Antibody variants against a bacterial cupin domain-containing protein

The target is a bacterial cupin domain-containing protein: MFLPTSTSHHFTSEFARKKQLLPEELSALVFSHGSMKLRYYAPQEEDRQIAHAQDELYIVISGSGFFEQNGKEHSFQPHDVIFVPAGVDHRFTNFTEDFATWVIFYGSPGGELKLS

The starting antibody Fv, with each chain numbered sequentially, is: VH: EVQLVESGGGLVQPGGSLRLSCAASGFTFPTRNMNWVRQAPGKGLEWVGEISLRGGLPTTHYAESVKGRFTISRDDSKNSLYLQMNSLKTEDTAVYYCARLRFGSSGPLNPSEGESPWGQGTTVTVSS VL: DIVMTQTPLSLSVTPGQPASISCKSSQSLLHSNGFTYLNWVLQKPGQSPQRLIYEVSKRDSGVPDRFSGSGSGTDFTLKISRVEAEDVGVYYCMQKQYLITFGQGTKLEIK

Predicted starting complex, target first:
């Protein structure tokens, strides 16, 4: 048995897997701080998510398959990190049924400004 | 070719126990969810339960009619799925199928992995 | 659990004529991810069941185009534009919003 506490700030993948989805959610919210949201995403059949307003990172926990963005497709493995800029259509495809990933949304809507 | 072969069916008295096996081949069994479905004589299909691999950790779910009496397990080293049936009742009499119950497509990249195969079934008769 | 109700439970059709099977769910099958996980499965006499249609309207490989699925929400239909002798068997709708459930089945026979 493991329950989150407000002082933990340490989240295992097992804890995240057990989080209850709220209605209409595709992924479980694990933690938020400012603009940043840490979510757990484990689609079973197909991934039909659409582009998001914030930049996002995926950190693959388990499973394998393919990831499509910008008209290109690449395979992924556990522990891979995938960056998706705000507003870019993307999708996990042909993934194994044990697939799960962290998703971190962060920054301003429309994405971070380029530093000069 | 993808194959699922059930075994272990037979005649058992009410209150008895029986263990069914399902041998899988032709796909990557350790990374795939599996299901049991049954069909009573002259009746329709009834989902019995699943073993889900969501997040890489096996979790089982059962129909209310069998919850607490049936247990699904798997042995990935043997590509095998099991159904332990305890406290059997006459209404448990059925042909039992193991199956991959898919609601999507794998697409052309992994045809054998996207199939939704059913085994031939094994018959369980619960009778005095 | 989501109850799936099929009508009719039995259907006798002259070869070459159309057939239609209705499936209604006790609650919406539209998943939060935008998919509707509704399949049609055929069990031919003496055989194991086989999937025909997935995600409401998508045909499995090798399924003739005379089979079509449609519907949304709680109401779904399987149509066979021209029934052939090989189409006999029992047709089931099935869903996966949470736990999997099947309709009662519709037996299709040739008149």
């Amino acid at each position: 048995m493991f329950l989150p506490t407000s002082t933990s700030h340490h989240f295992t993948s097992e804890f995240a897997r057990k989080k209850q989805l709220l209605p209409e959610e595709l992924s479980a919210l694990v933690f938020s701080h400012g603009s940043m949201k840490l979510r757990y995403y484990a689609p079973q059949e197909e991934d039909r998510q659409i582009a998001h307003a914030q930049d996002e990172l995926y950190i693959v926990i388990s499973g394998s398959g393919f990831f499509e963005q910008n008209g290109k497709e690449h395979s992924f493995q556990p522990h891979d990190v995938i960056f998706v800029p705000a507003g870019v259509d993307h999708r996990f495809t042909n993934f194994t049924e044990d697939f799960a990933t962290w998703v971190i949304f962060y920054g301003s809507p429309g994405g971070e400004l380029k530093l000069s | 070719e993808v194959q699922l072969v059930e075994s272990g069916g037979g005649l058992v008295q009410p209150g008895g126990s029986l263990r069914l096996s399902c041998a899988a081949s032709g796909f990557t069994f350790p990374t795939r969810n599996m299901n049991w479905v049954r069909q009573a004589p002259g009746k329709g299909l009834e989902w019995v339960g699943e073993i889900s691999l969501r997040g890489g950790l096996p979790t089982t779910h059962y129909a209310e009619s069998v919850k607490g009496r049936f247990t699904i397990s798997r042995d990935d080293s043997k590509n095998s799925l099991y159904l332990q049936m305890n406290s059997l009742k006459t209404e448990d009499t059925a042909v039992y199928y193991c199956a991959r119950l898919r609601f999507g497509s794998s697409g052309p990249l992994n045809p054998s992995e996207g199939e939704s195969p059913w085994g031939q079934g094994t018959t369980v008769t619960v009778s005095s | 659990d989501i109850v799936m109700t099929q009508t009719p439970l039995s259907l006798s059709v002259t070869p070459g004529q159309p057939a239609s099977i209705s499936c209604k769910s006790s609650q919406s099958l539209l998943h939060s991810n935008g998919f509707t996980y509704l399949n049609w499965v055929l069990q031919k006499p003496g055989q194991s069941p086989q999937r025909l249609i997935y995600e409401v309207s998508k045909r499995d490989s090798g399924v003739p185009d005379r089979f079509s699925g449609s519907g949304s929400g709680t109401d779904f239909t399987l149509k066979i534009s021209r029934v052939e002798a090989e189409d006999v068997g029992v047709y089931y709708c099935m869903q996966k919003q949470y736990l999997i459930t099947f309709g009662q089945g519709t037996k299709l026979e040739i008149k």

Every structure and binding outcome here is computed, and none comes from a measurement.

Q: Is heavy L53T expected to be affinity-enhancing or affinity-reducing?

A: It is expected to be neither, so the starting design remains the current lead. In CDR-H2, threonine rests against target D98 just as leucine does. Nearby, heavy T31 and G55 gain contacts with that aspartate, while a hydrogen bond to target E45 passes from heavy F103 to heavy S106. A smaller branched side chain seems sufficient here.

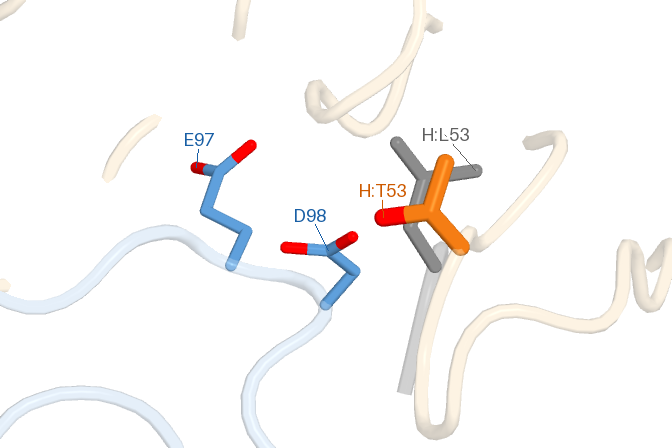
Heavy L53T near target E97 and D98, with the old side chain gray, the new one orange and target residues blue. These views use one predicted model apiece and draw its polar contacts as dashes; the discussion ignores those that don't recur across predictions.

Q: Should I expect heavy L53Y to leave binding intact, or change it?

A: Expect a large change for the worse. Leucine lies against target D98, whereas the tyrosine variant cannot be placed reliably on the target. The aromatic ring may be too bulky for this spot.

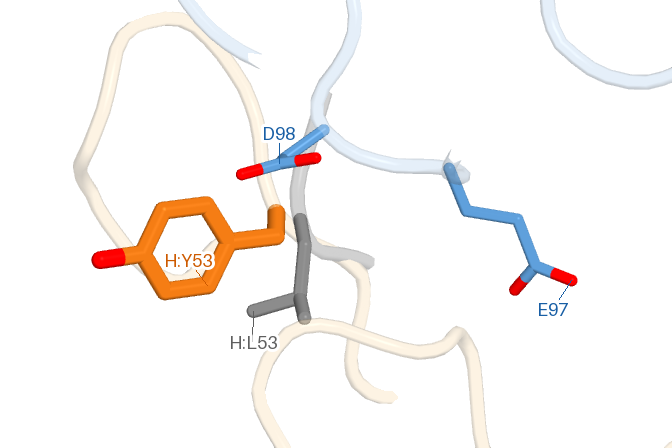
Heavy L53Y, laid onto the earlier design's pose, near target E97 and D98.

Q: Is the heavy N33R variant predicted to out-bind the current lead?

A: No, it falls short. This CDR-H1 asparagine hydrogen-bonds to target Q44 and holds target E97 through packing and a backbone hydrogen bond. Arginine yields no dependable model of the complex. Its charge might suit a glutamate, but its length probably spoils these close contacts.

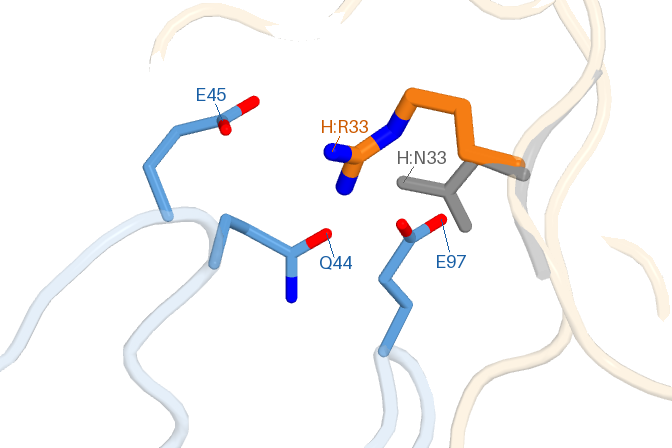
Heavy N33R, laid onto the earlier design's pose, near target Q44, E45 and E97.

Q: In predicted binding, is heavy F103K an improvement or a regression over the current lead?

A: A regression. In CDR-H3, the phenylalanine leans on target E45 and hydrogen-bonds to it through its own backbone. With lysine the binding mode is uncertain, which suggests that an opposite charge is no substitute for the ring.

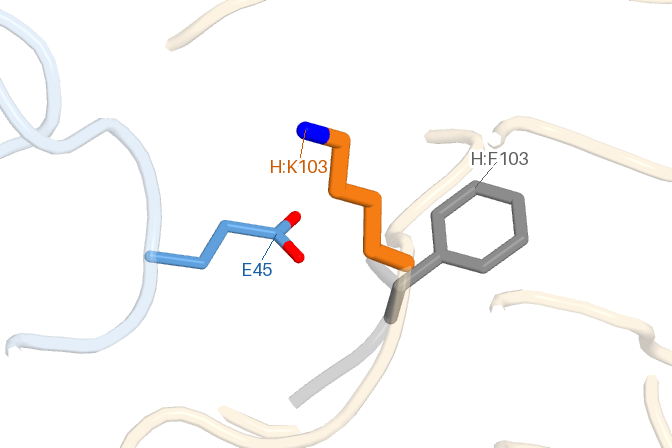
Heavy F103K beside target E45.

Q: Is heavy R102G expected to raise or lower affinity?

A: It is expected to lower it. The CDR-H3 arginine forms a salt bridge with target E97, and the glycine variant has no well-defined placement. Glycine cannot supply the charge and may also loosen the loop.

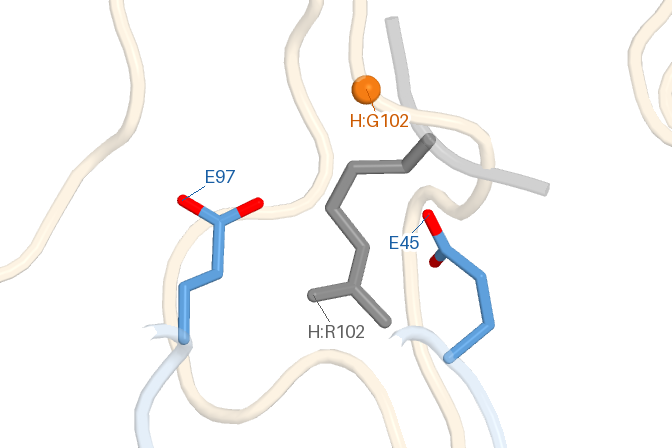
Heavy R102G near target E45 and E97.

Q: Should I expect heavy G56L to preserve binding, or alter it?

A: Expect much weaker binding. This CDR-H2 glycine shares a backbone-to-backbone hydrogen bond with target D98, and no reliable complex emerges with leucine. Having no side chain probably lets glycine take a shape, or make an approach, that leucine cannot.

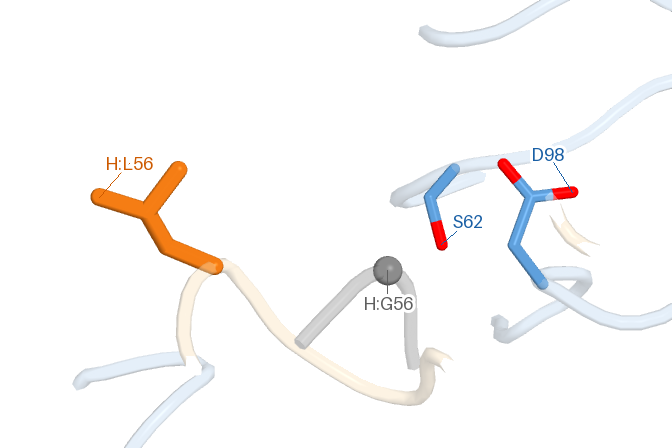
Heavy G56L, laid onto the earlier design's pose, near target S62 and D98.

Q: Can the heavy F103R variant out-bind the current lead in the predictions?

A: No, it does worse. Phenylalanine's contacts with target E45 again give way to an uncertain arrangement. Both lysine and arginine fare poorly, so an acidic neighbor seems too little reason to put a positive charge here.

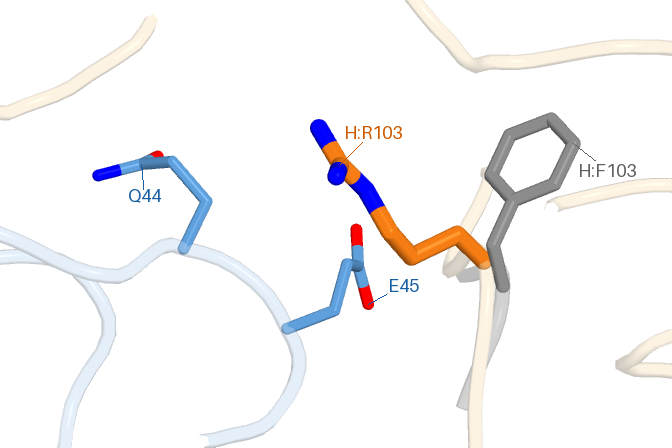
Heavy F103R, laid onto the earlier design's pose, near target Q44 and E45.

Q: In modelled binding, is heavy N110D an improvement or a regression?

A: Neither; it performs on par and is not kept. The CDR-H3 asparagine has no consistent contact with the target, and aspartate only grazes target N94. Heavy F103 loses its backbone hydrogen bond to target E45 at no evident cost. The replaced residue appears peripheral.

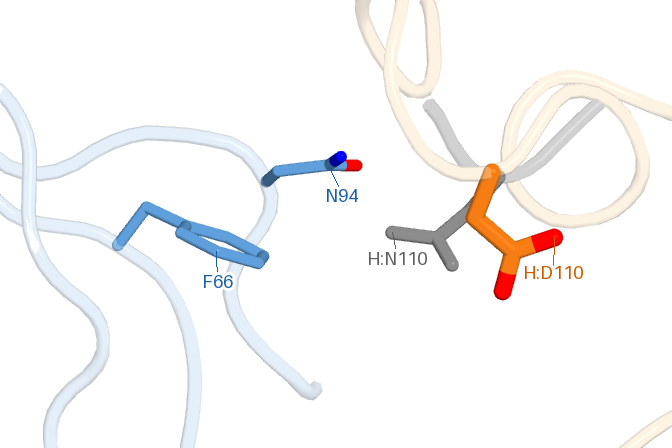
Heavy N110D near target F66 and N94.

Q: Is light F35H expected to enhance or reduce affinity?

A: It is expected to reduce it. The CDR-L1 phenylalanine sits against target E46 and R48, while the histidine variant cannot be positioned with confidence. A smaller, more polar ring may cover those side chains less well without adding a strong attraction in return.

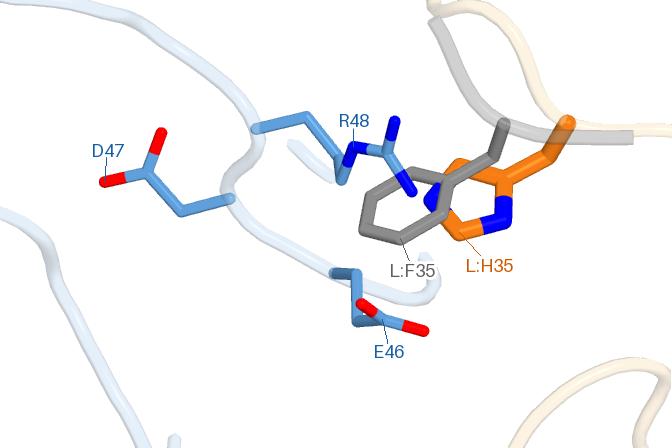
Light F35H near target E46, D47 and R48.

Q: Should I expect heavy L109K to leave binding intact, or change it?

A: Expect a change for the better, and this variant becomes the current lead. The CDR-H3 leucine contacts target F66 and N94. Lysine still lies against target F66 and adds a salt bridge to target E73, both strand residues. Its hydrocarbon stem probably stands in for leucine while its charged tip reaches the glutamate.

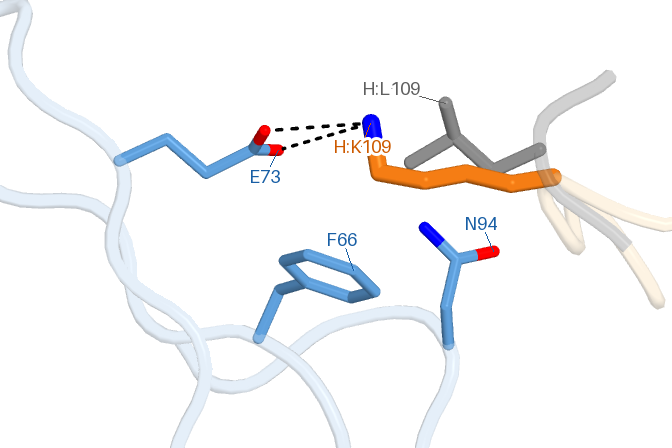
Heavy L109K near target F66, E73 and N94.

Q: Is the light K96E variant predicted to out-bind the current lead?

A: No, it falls far short. In the current lead, this CDR-L3 lysine forms a salt bridge with target E45. The glutamate variant has no trustworthy placement, plausibly because reversing the charge turns attraction into repulsion.

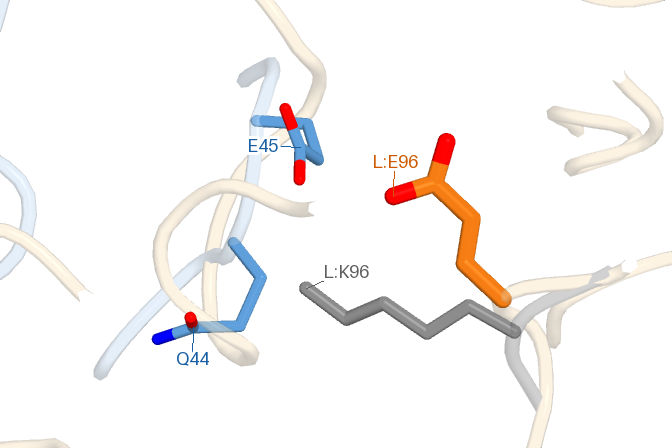
Light K96E, laid onto the earlier design's pose, near target Q44 and E45.

Q: In computed binding, is heavy L53N an improvement or a regression?

A: A large regression. Leucine rests on target D98, but asparagine leaves the complex poorly defined. The two are similar in size, so polarity is the likelier problem. Threonine, which is tolerated, is also polar but has a methyl group to offer for packing.

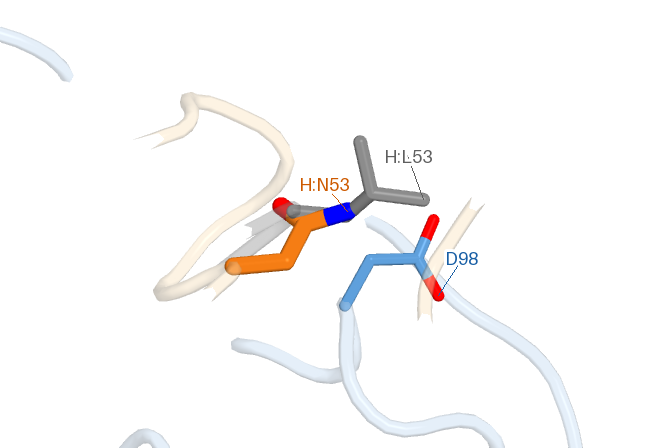
Heavy L53N beside target D98.

Q: Is heavy S106N expected to be affinity-enhancing or affinity-reducing?

A: It is expected to be strongly enhancing, and it joins heavy L109K in the current lead. The CDR-H3 serine only brushes target N94. Asparagine hydrogen-bonds to the backbones of target Q44, N94 and F95, pairs its own backbone with that of target E45, and nestles against target E45 and F95.

Heavy S105 also gains hydrogen bonds to target E45 and E46, and light S32 gains one to target E24, although heavy R102 loses its salt bridge with target E97. The amide, which reaches farther than a hydroxyl and both donates and accepts hydrogen bonds, appears to grip two target loops at once.

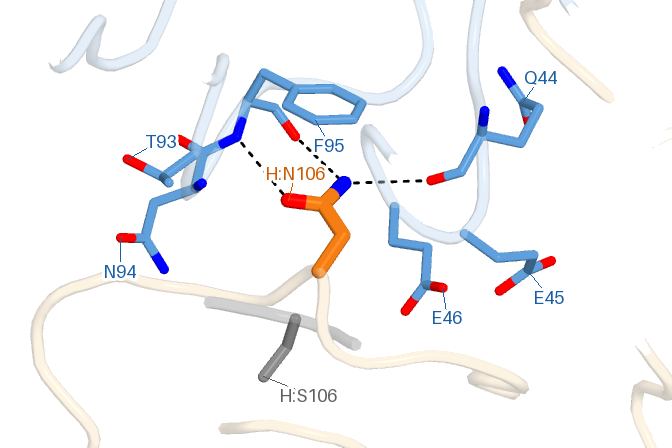
Heavy S106N, with the old binder laid onto the new pose, among target Q44, E45, E46, T93, N94 and F95.

Q: Should I expect heavy L53V to preserve binding, or alter it?

A: Expect better binding, and the replacement is carried into the current lead. Leucine contacts target D98, whereas valine fits against both target E97 and D98. Heavy T31 gains contact with target D98, and heavy R54 moves its hydrogen bond from the backbone of target R17 to that of target A42 and meets target Q44. Heavy F103 loses its hold on target E45. A compact, nonpolar side chain may let CDR-H2 settle more snugly.

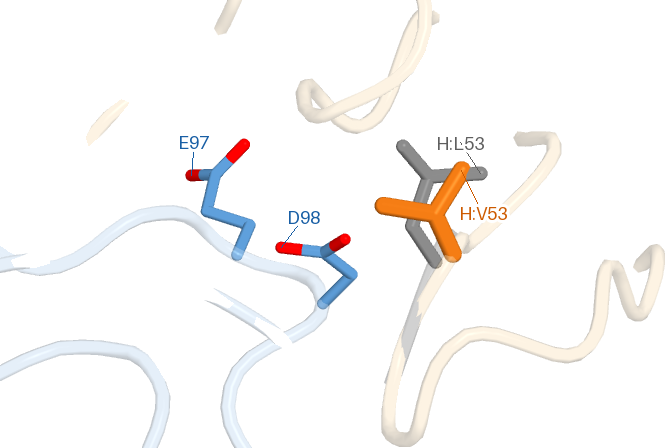
Heavy L53V near target E97 and D98.

Q: Can the heavy G104P variant out-bind the current lead in the predictions?

A: No, it does far worse. This CDR-H3 glycine only skims target E45 and E46, and proline is just as loosely engaged with target E45, F95 and E97. Elsewhere, new bonds form to target E97 and D98, but heavy N33 and R54 lose contacts with target Q44, and heavy S105 loses a hydrogen bond to target E46. Proline's rigid ring probably reshapes the loop and shifts the interface.

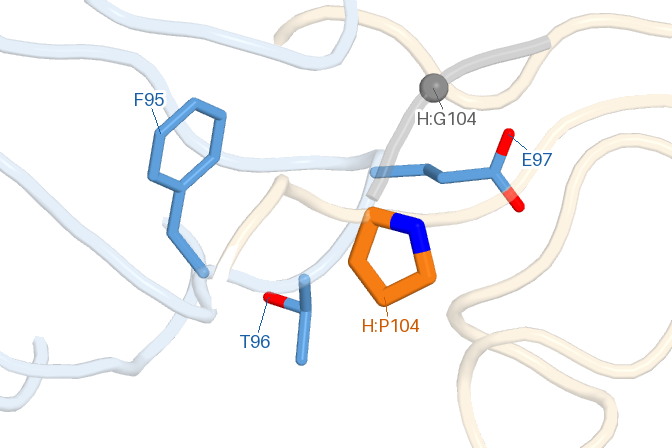
Heavy G104P, with the old binder laid onto the new pose, near target F95, T96 and E97.

Q: In predicted binding, is heavy F103K an improvement or a regression when made in the lead as it now stands?

A: A large regression. Phenylalanine now hardly meets target E45, while lysine lies against it and makes a backbone hydrogen bond. Bonds to target R17 and D98 also appear. However, heavy S105 loses hydrogen bonds to target E45 and E46, and heavy N106 loses its bond to target Q44. That network seems worth more than the gains, and phenylalanine may help by supporting the loop's shape.

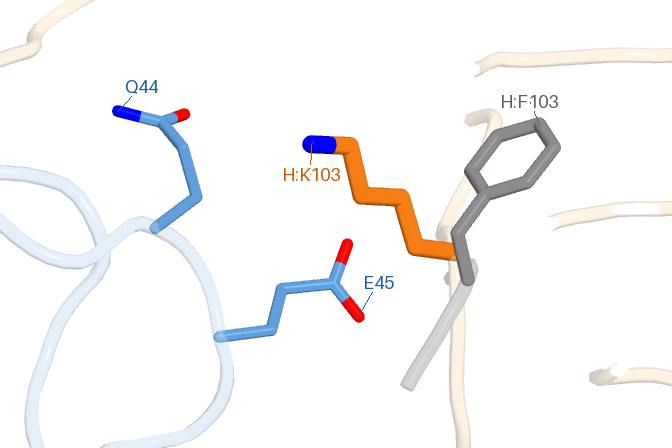
Heavy F103K near target Q44 and E45.

Q: Is light F35E expected to raise or lower affinity?

A: It is expected to do neither, so the current lead stands. Like phenylalanine, glutamate lies against target R48. It adds a salt bridge there but also sits near the negative charge of target E46, and the two effects may cancel. New hydrogen bonds from heavy G55, T59 and F103 bring no clear net benefit.

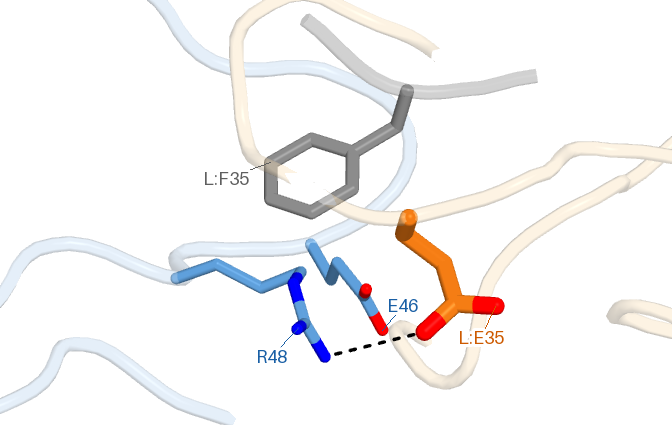
Light F35E near target E46 and R48.

The best design overall is heavy L53V + S106N + L109K, predicted to bind far better than the start and modelled with a confident interface. Its sequence is: VH: EVQLVESGGGLVQPGGSLRLSCAASGFTFPTRNMNWVRQAPGKGLEWVGEISVRGGLPTTHYAESVKGRFTISRDDSKNSLYLQMNSLKTEDTAVYYCARLRFGSNGPKNPSEGESPWGQGTTVTVSS VL: DIVMTQTPLSLSVTPGQPASISCKSSQSLLHSNGFTYLNWVLQKPGQSPQRLIYEVSKRDSGVPDRFSGSGSGTDFTLKISRVEAEDVGVYYCMQKQYLITFGQGTKLEIK

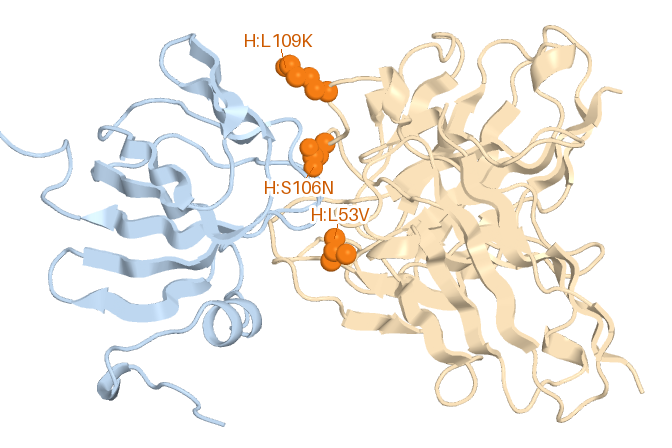
The whole final complex, with the target pale blue, the binder pale orange and the side chains of heavy L53V + S106N + L109K as orange spheres.

The predictions favor a binder that holds two largely acidic target loops, Q44 to R48 and N94 to D98. Heavy 106 does well as an asparagine bridging their backbones, supported by serine at heavy 105 and asparagine at heavy 33. Heavy 53 prefers a compact, nonpolar side chain, with valine the best of those tried. Charge is favored where it has a definite partner: lysine at heavy 109 for target E73, and lysine at light 96 for target E45. Against target R48, light 35 accepts phenylalanine or glutamate.

The predictions also favor keeping glycine at heavy 56 and 104, phenylalanine at heavy 103, and arginine over glycine at heavy 102, though that comparison comes from the starting design and the salt bridge is absent from the best one. They disfavor tyrosine or asparagine at heavy 53, histidine at light 35, a negative charge at light 96, and positive charges placed at heavy 33 or 103 merely because a target glutamate is near.